The target is a recombinase family protein from Brevibacillus.

Target sequence: MKMIGVYSRTATKDEEAIKLQKEKCLMLIEKGRKVIFFTDNGVSGLENDRDGIAAMFEVARHNALERVIAVEPSRFSRDTNELSRIESDLRKYGVIIQYADTSTSDTVLLH

Starting nanobody, numbered sequentially along the chain: DVQLVESGGGLVQPGGSLRLSCAASESIISKYSMAWYRQGPGEQRELVAVIFDNDFIYYADSVKGRFTISRDNAKNMVYLLMSNLRPEDTAVYYCNRLGRGPWGQGTQVTVSS

The two are predicted to dock like this:
Amino acid sequence: MKMIGVYSRTATKDEEAIKLQKEKCLMLIEKGRKVIFFTDNGVSGLENDRDGIAAMFEVARHNALERVIAVEPSRFSRDTNELSRIESDLRKYGVIIQYADTSTSDTVLLH
Amino acid sequence: DVQLVESGGGLVQPGGSLRLSCAASESIISKYSMAWYRQGPGEQRELVAVIFDNDFIYYADSVKGRFTISRDNAKNMVYLLMSNLRPEDTAVYYCNRLGRGPWGQGTQVTVSS
């Protein structure tokens, strides 16, 4: 059974901000699903070598993630080119991407 | 440079059990997600089990219910308890920081009559 990932990141260490990001993302997840948290607490969005994002990709490439949720795209990267690459690689692994703060809901993907 | 040393492999009959150990040269076991992988003859390395840095655990479907991953942060060790072993579990088993850093030499598990 595939897991649902939640990715959280703050540029400076902030446990409460990480908690709030997780809570927002959890609101999009059906009850009874397995959820795994990938966290980069106090890591710049321009940093290329992040433990949380590396773990996310390792799990994704082994076909263990159905989707990954973050509050908004800049959590993955503040670099537009890297953000596009991350999103493309996740989709290549068959991982659905959701953003909790967007006005766009996942309802478009029901078909 | 962090070194990971796997041990506890051996020859075992089908249905048998083994406990693999992974020792780290530095205190990394409590800090990072740790994983066991295996590689059979002529095959690609396969993810077997993960113990995440928040203690959530993942198992590959092929081993779920038979294998148990655990860690001992005080001893800086990760373990894989393998039960009800099958011939298809024959492989070199590796401990790794979830695909990051250098790979150890692994420990051979052979399941044969």

All structures and effects on binding here are computed, not measured, and reflect how a structure prediction model judges the interface.

## Variant 1: Leu98His

Leu98His, in the binder's CDR3, is predicted to diminish binding sharply. Leucine rests against Ala55 and Glu58 on a target helix, whereas with histidine the model cannot place the binder reliably. A polar ring probably suits this surface less well than an aliphatic side chain.

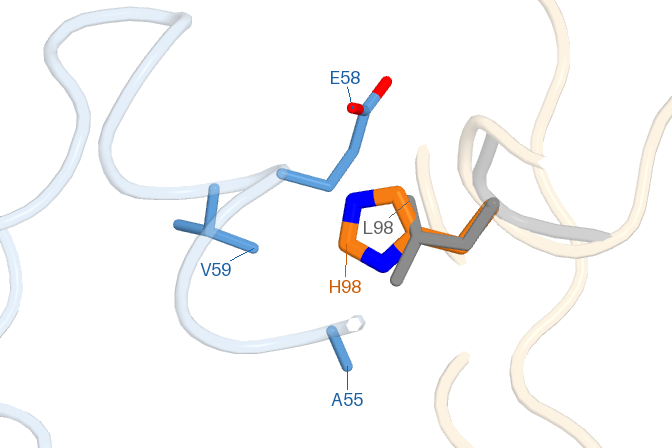
Leu98His laid onto the parent's pose, with the old side chain in gray, the new one in orange and target Ala55, Glu58 and Val59 in blue. Here and below, any dashes link polar atoms that lie close in one sampled model; a bond that most other predictions lack is treated as absent in the text.

## Variant 2: Phe56Glu

Phe56Glu, in CDR2, is predicted to boost binding and becomes the parent sequence. Glutamate gives up phenylalanine's contact with target Met3 but still lies against Lys34 and Ile36. Nearby, binder Asn54 gains a hydrogen bond to the backbone of target Val35, and the backbone of binder Ile57 gains one to Lys34. Removing the ring may let CDR2 settle along the target strand, and a negative charge plausibly suits the neighboring lysine.

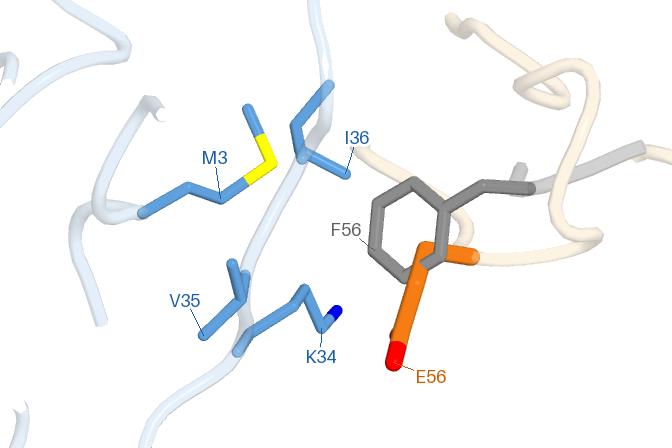
Phe56Glu beside target Met3, Lys34, Val35 and Ile36.

## Variant 3: Leu98Met

Leu98Met in CDR3 is expected to hurt, so leucine stays. Methionine keeps the contacts with target Ala55 and Glu58, and binder Tyr32 now touches target Asp51, but binder Asn54 loses its hydrogen bond to Val35. Greasiness alone seems insufficient: the more flexible chain may seat the binder a little differently.

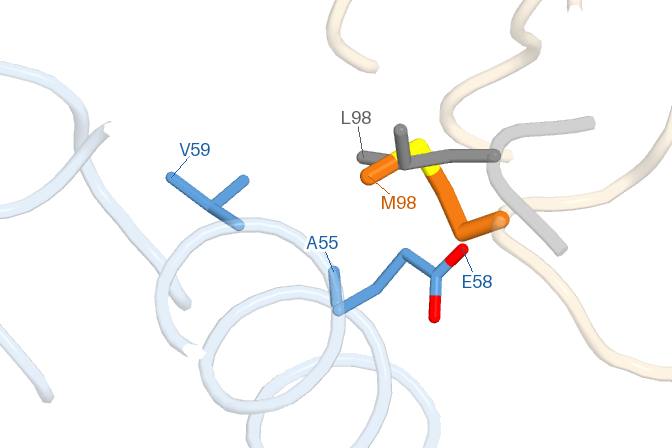
Leu98Met with target Ala55, Glu58 and Val59.

## Variant 4: Arg100Phe

For Arg100Phe, also in CDR3, the predicted effect is strongly negative. Arginine forms salt bridges with target Asp49 and Asp51 and leans on Asp51 and Ala54. Phenylalanine offers bulk but no charge to this acidic patch, which likely explains why no dependable pose emerges.

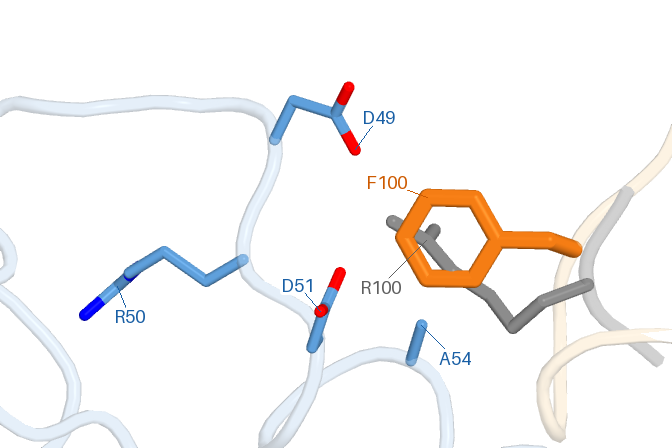
Arg100Phe near target Asp49, Arg50, Asp51 and Ala54.

## Variant 5: Tyr58Arg

Tyr58Arg, in CDR2, is predicted to diminish binding greatly. Tyrosine sits against target Met3 and Ala64, both nonpolar loop residues. With arginine the binder's placement becomes uncertain, presumably because a flexible, charged chain is a poor substitute for a flat ring.

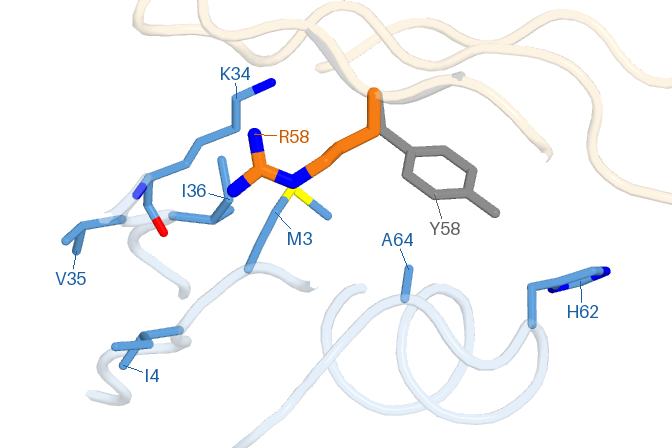
Tyr58Arg laid onto the parent's pose, among target residues including Met3, Lys34, His62 and Ala64.

## Variant 6: Ile57Leu

The predicted effect of Ile57Leu in CDR2 is essentially neutral, and the parent sequence is kept. Both residues hydrogen-bond to target Lys34 through their own backbone, so the exchange of side chains probably matters little.

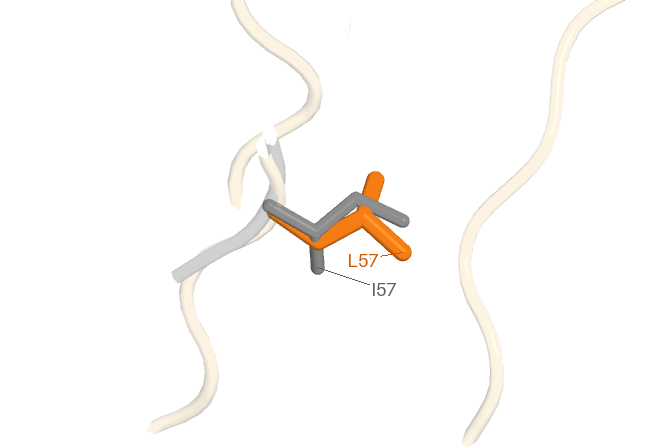
Ile57Leu, with no target residue near enough to be drawn.

## Variant 7: Leu98Lys

Leu98Lys is expected to hurt badly. Target Glu58 might look like a partner for lysine, yet leucine's packing against it and Ala55 gives way to an unresolved complex. The site seems to value nonpolar contact over a possible charge pair.

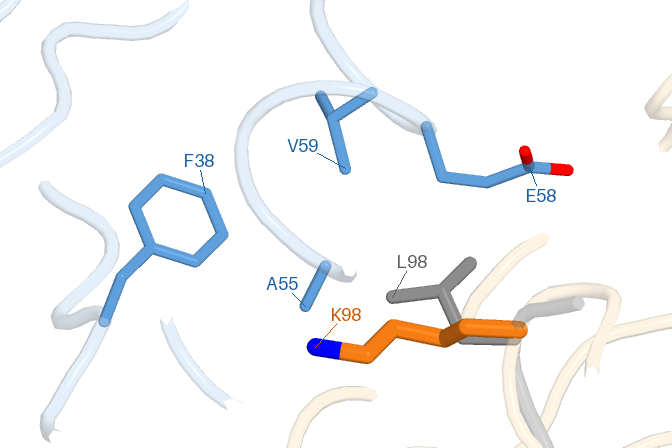
Leu98Lys laid onto the parent's pose, with target Phe38, Ala55, Glu58 and Val59.

## Variant 8: Leu98Glu

Leu98Glu has a large negative predicted effect, and the model settles on no convincing arrangement. A carboxylate would sit where leucine meets target Ala55 and Glu58. Repulsion from Glu58 may contribute, but lysine fares poorly too, so the loss of hydrophobic fit is the simpler explanation.

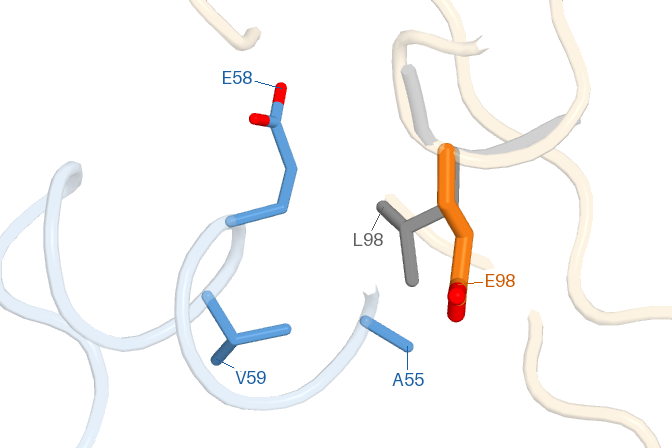
Leu98Glu laid onto the parent's pose, with target Ala55, Glu58 and Val59.

## Variant 9: Tyr58Ala

Tyr58Ala is predicted to diminish binding severely. Alanine removes the ring that reaches target Met3 and Ala64, and the docking becomes unreliable. Since no charge is introduced this time, the ring's own surface appears to matter.

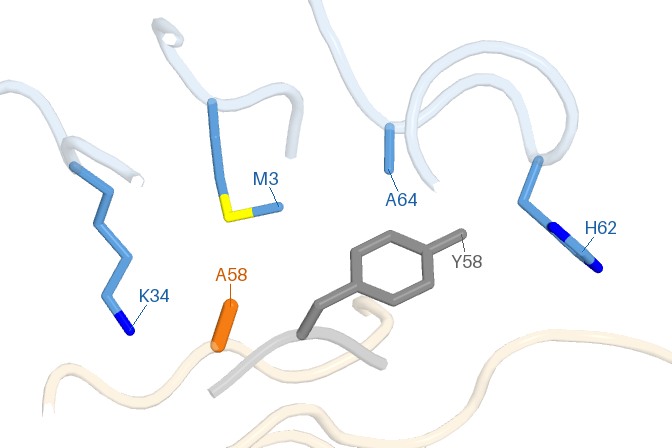
Tyr58Ala near target Met3, Lys34, His62 and Ala64.

## Variant 10: Arg100Asn

Arg100Asn is expected to hurt a great deal. Asparagine is polar but short and neutral, so it cannot reproduce the salt bridges to target Asp49 and Asp51, and no trustworthy pose results. Together with phenylalanine, this suggests a need for a long, positively charged side chain.

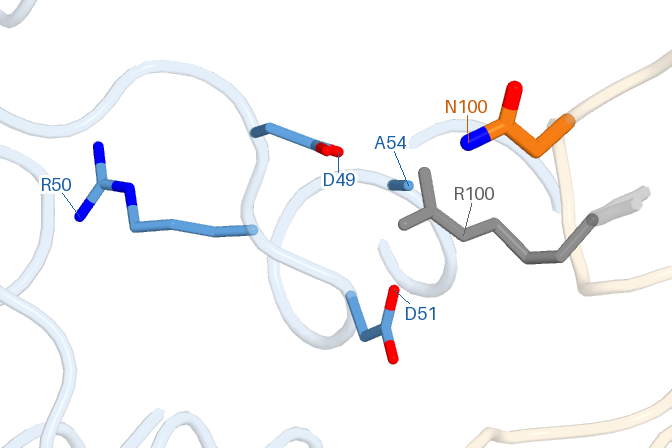
Arg100Asn with target Asp49, Arg50, Asp51 and Ala54.

## Variant 11: Tyr58Trp

Tyr58Trp is expected to help and is carried into the parent sequence. Tryptophan retains tyrosine's contacts with target Met3 and Ala64 and extends to His62 on the helix. The larger ring probably covers more of this patch, consistent with the poor showing of alanine and arginine.

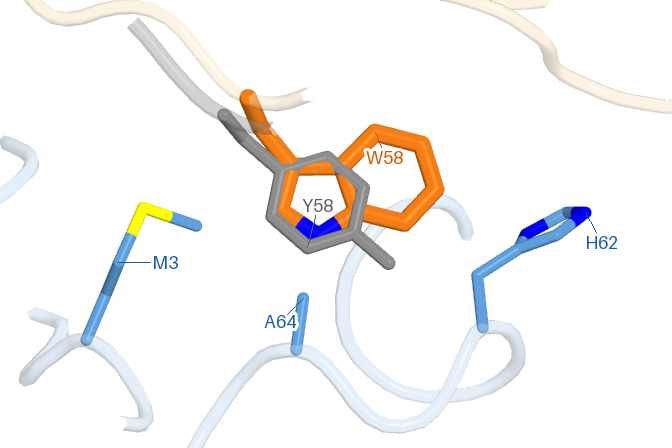
Tyr58Trp against target Met3, His62 and Ala64.

## Variant 12: Phe52Leu

The predicted effect of Phe52Leu, in CDR2, is heavily negative. Phenylalanine touches target Met3, Ile36 and Val59. Leucine keeps only Ile36 of these and picks up Phe38 as the binder moves. Binder Tyr32 and Ser33 gain contacts with target Asp51, but binder Asn54 loses its hydrogen bond to Val35, and Glu56 leaves Lys34 and Ile36. The aromatic ring seems to hold CDR2 in position between the target's strand and helix.

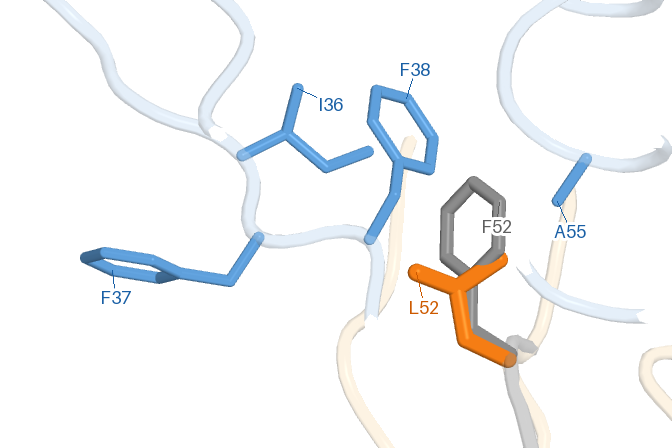
Phe52Leu with the old binder laid onto the new pose, beside target Ile36, Phe37, Phe38 and Ala55.

## Variant 13: Leu98Ser

Leu98Ser is predicted to diminish binding markedly, leaving the binder without a well-defined placement. Serine is probably too small and polar to replace leucine against target Ala55 and Glu58. Only methionine, the nonpolar replacement, preserves a credible complex, which suggests that hydrophobicity is essential here and shape refines the fit.

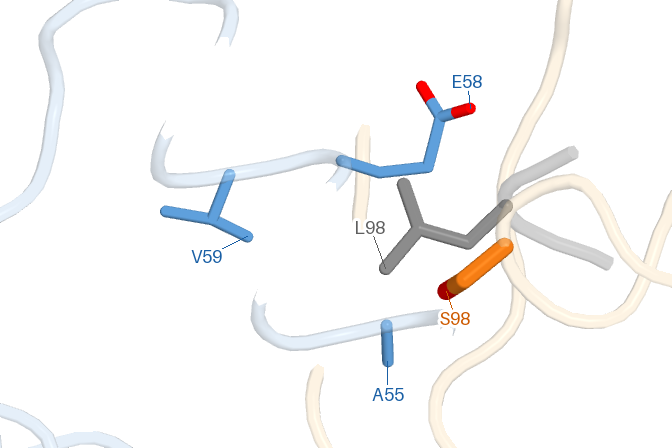
Leu98Ser near target Ala55, Glu58 and Val59.

## Variant 14: Asp53Glu

Asp53Glu, in CDR2, has a positive predicted effect and joins the parent sequence. Aspartate only grazes target Phe37. Glutamate lies along Phe37, Phe38 and Thr39 and hydrogen-bonds to both the backbone and side chain of Thr39. Binder Tyr32, in CDR1, also gains packing and a hydrogen bond with target Asp51. The charge is unchanged, so the benefit likely comes from the reach of the extra methylene.

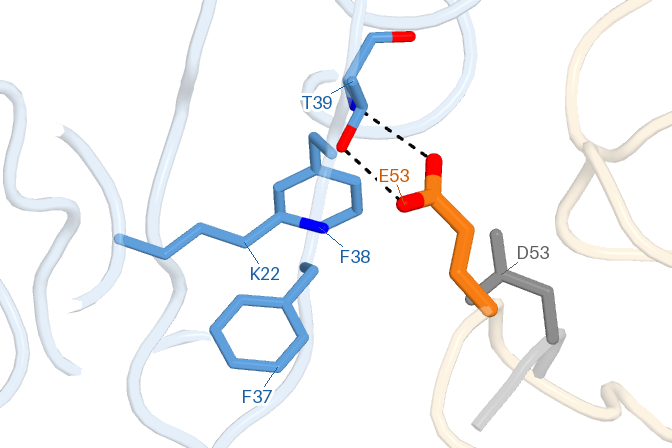
Asp53Glu with target Lys22, Phe37, Phe38 and Thr39.

## Variant 15: Glu53Val

Glu53Val is expected to hurt substantially. Valine makes no consistent contact with the target, so glutamate's packing along the strand and its hydrogen bonds to Thr39 disappear, as does binder Tyr32's bond to Asp51. Valine apparently lacks both the length and the polar tip this position uses.

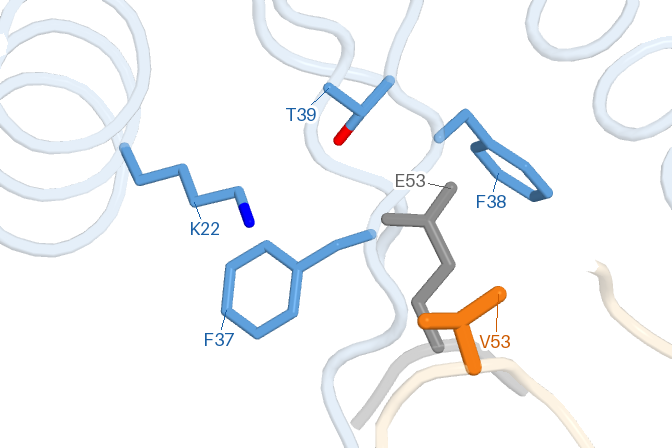
Glu53Val near target Lys22, Phe37, Phe38 and Thr39.

## Variant 16: Glu53Leu

For Glu53Leu, the predicted effect is negative and large. Though longer than valine, leucine also fails to engage the strand from Phe37 to Thr39, and binder Tyr32 again loses its hydrogen bond to target Asp51. The nearby phenylalanines make the site look hydrophobic, but bonding to Thr39 seems to be what holds the side chain there.

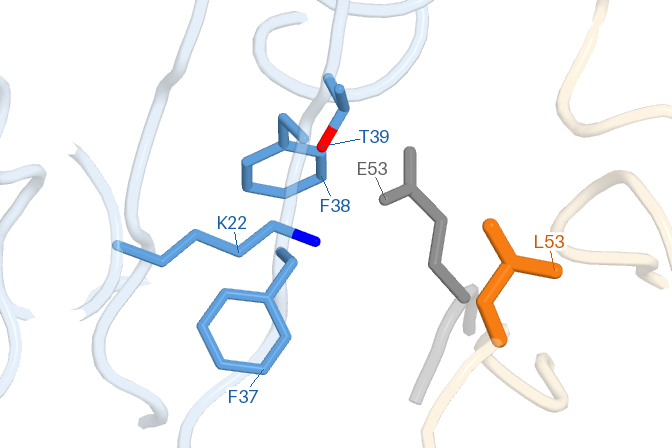
Glu53Leu beside target Lys22, Phe37, Phe38 and Thr39.

## Variant 17: Asn54Asp

Asn54Asp, in CDR2, is predicted to diminish binding steeply. Asparagine hydrogen-bonds to the backbone of target Val35 and rests on Phe37, whereas aspartate merely brushes Phe37. Binder Glu53 also loses its contact with Phe37 and its bond to the Thr39 backbone, and Tyr32 its bond to Asp51. Asparagine's amide probably donates to a backbone carbonyl, which a carboxylate cannot do. Added negative charge between binder Glu53 and Glu56 may compound the problem.

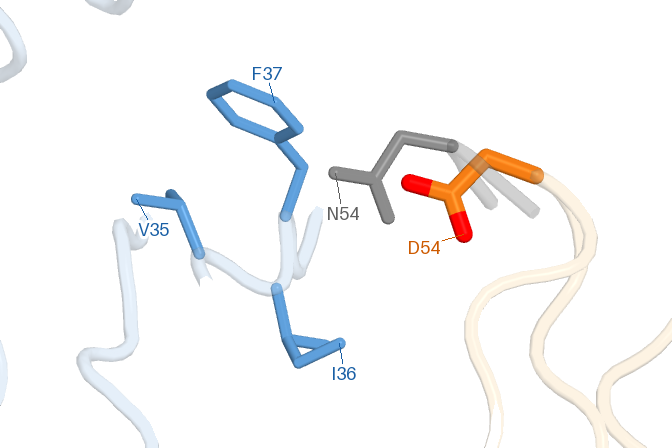
Asn54Asp alongside target Val35, Ile36 and Phe37.

## What the target wants

The best design is variant 14, which carries Asp53Glu, Phe56Glu and Tyr58Trp. It is predicted to bind far better than the starting nanobody, with a confidently modelled interface.

Its sequence: DVQLVESGGGLVQPGGSLRLSCAASESIISKYSMAWYRQGPGEQRELVAVIFENDEIWYADSVKGRFTISRDNAKNMVYLLMSNLRPEDTAVYYCNRLGRGPWGQGTQVTVSS

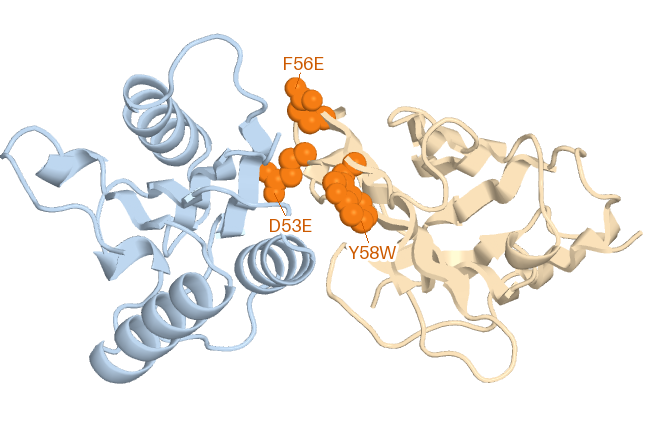
The whole final complex, with the target in pale blue, the binder in pale orange and the side chains that differ from the start as orange spheres.

The predictions favor a CDR3 that pairs Arg100 with the target's acidic Asp49 and Asp51 and sets Leu98 against Ala55 and Glu58. Binder Arg97 also forms a salt bridge with Asp51, and framework Tyr37 and Leu47 meet target Glu58 and His62, though none of these three was varied.

In CDR2, they favor aromatic rings on the nonpolar surface: Phe52 against target Met3, Ile36 and Val59, and Trp58 against Met3 and His62. Along the target strand they favor precisely placed polar groups, with Glu53 reaching Thr39, Asn54 bonding to the Val35 backbone and Glu56 beside Lys34. Position 57 works through its backbone and accepts either isoleucine or leucine.

The changes the predictions disfavor are neutral residues at binder position 100, polar or charged ones at 98 (and methionine, less severely), loss of the ring at 52 or 58, aliphatic side chains at 53, and an acid in place of the amide at 54.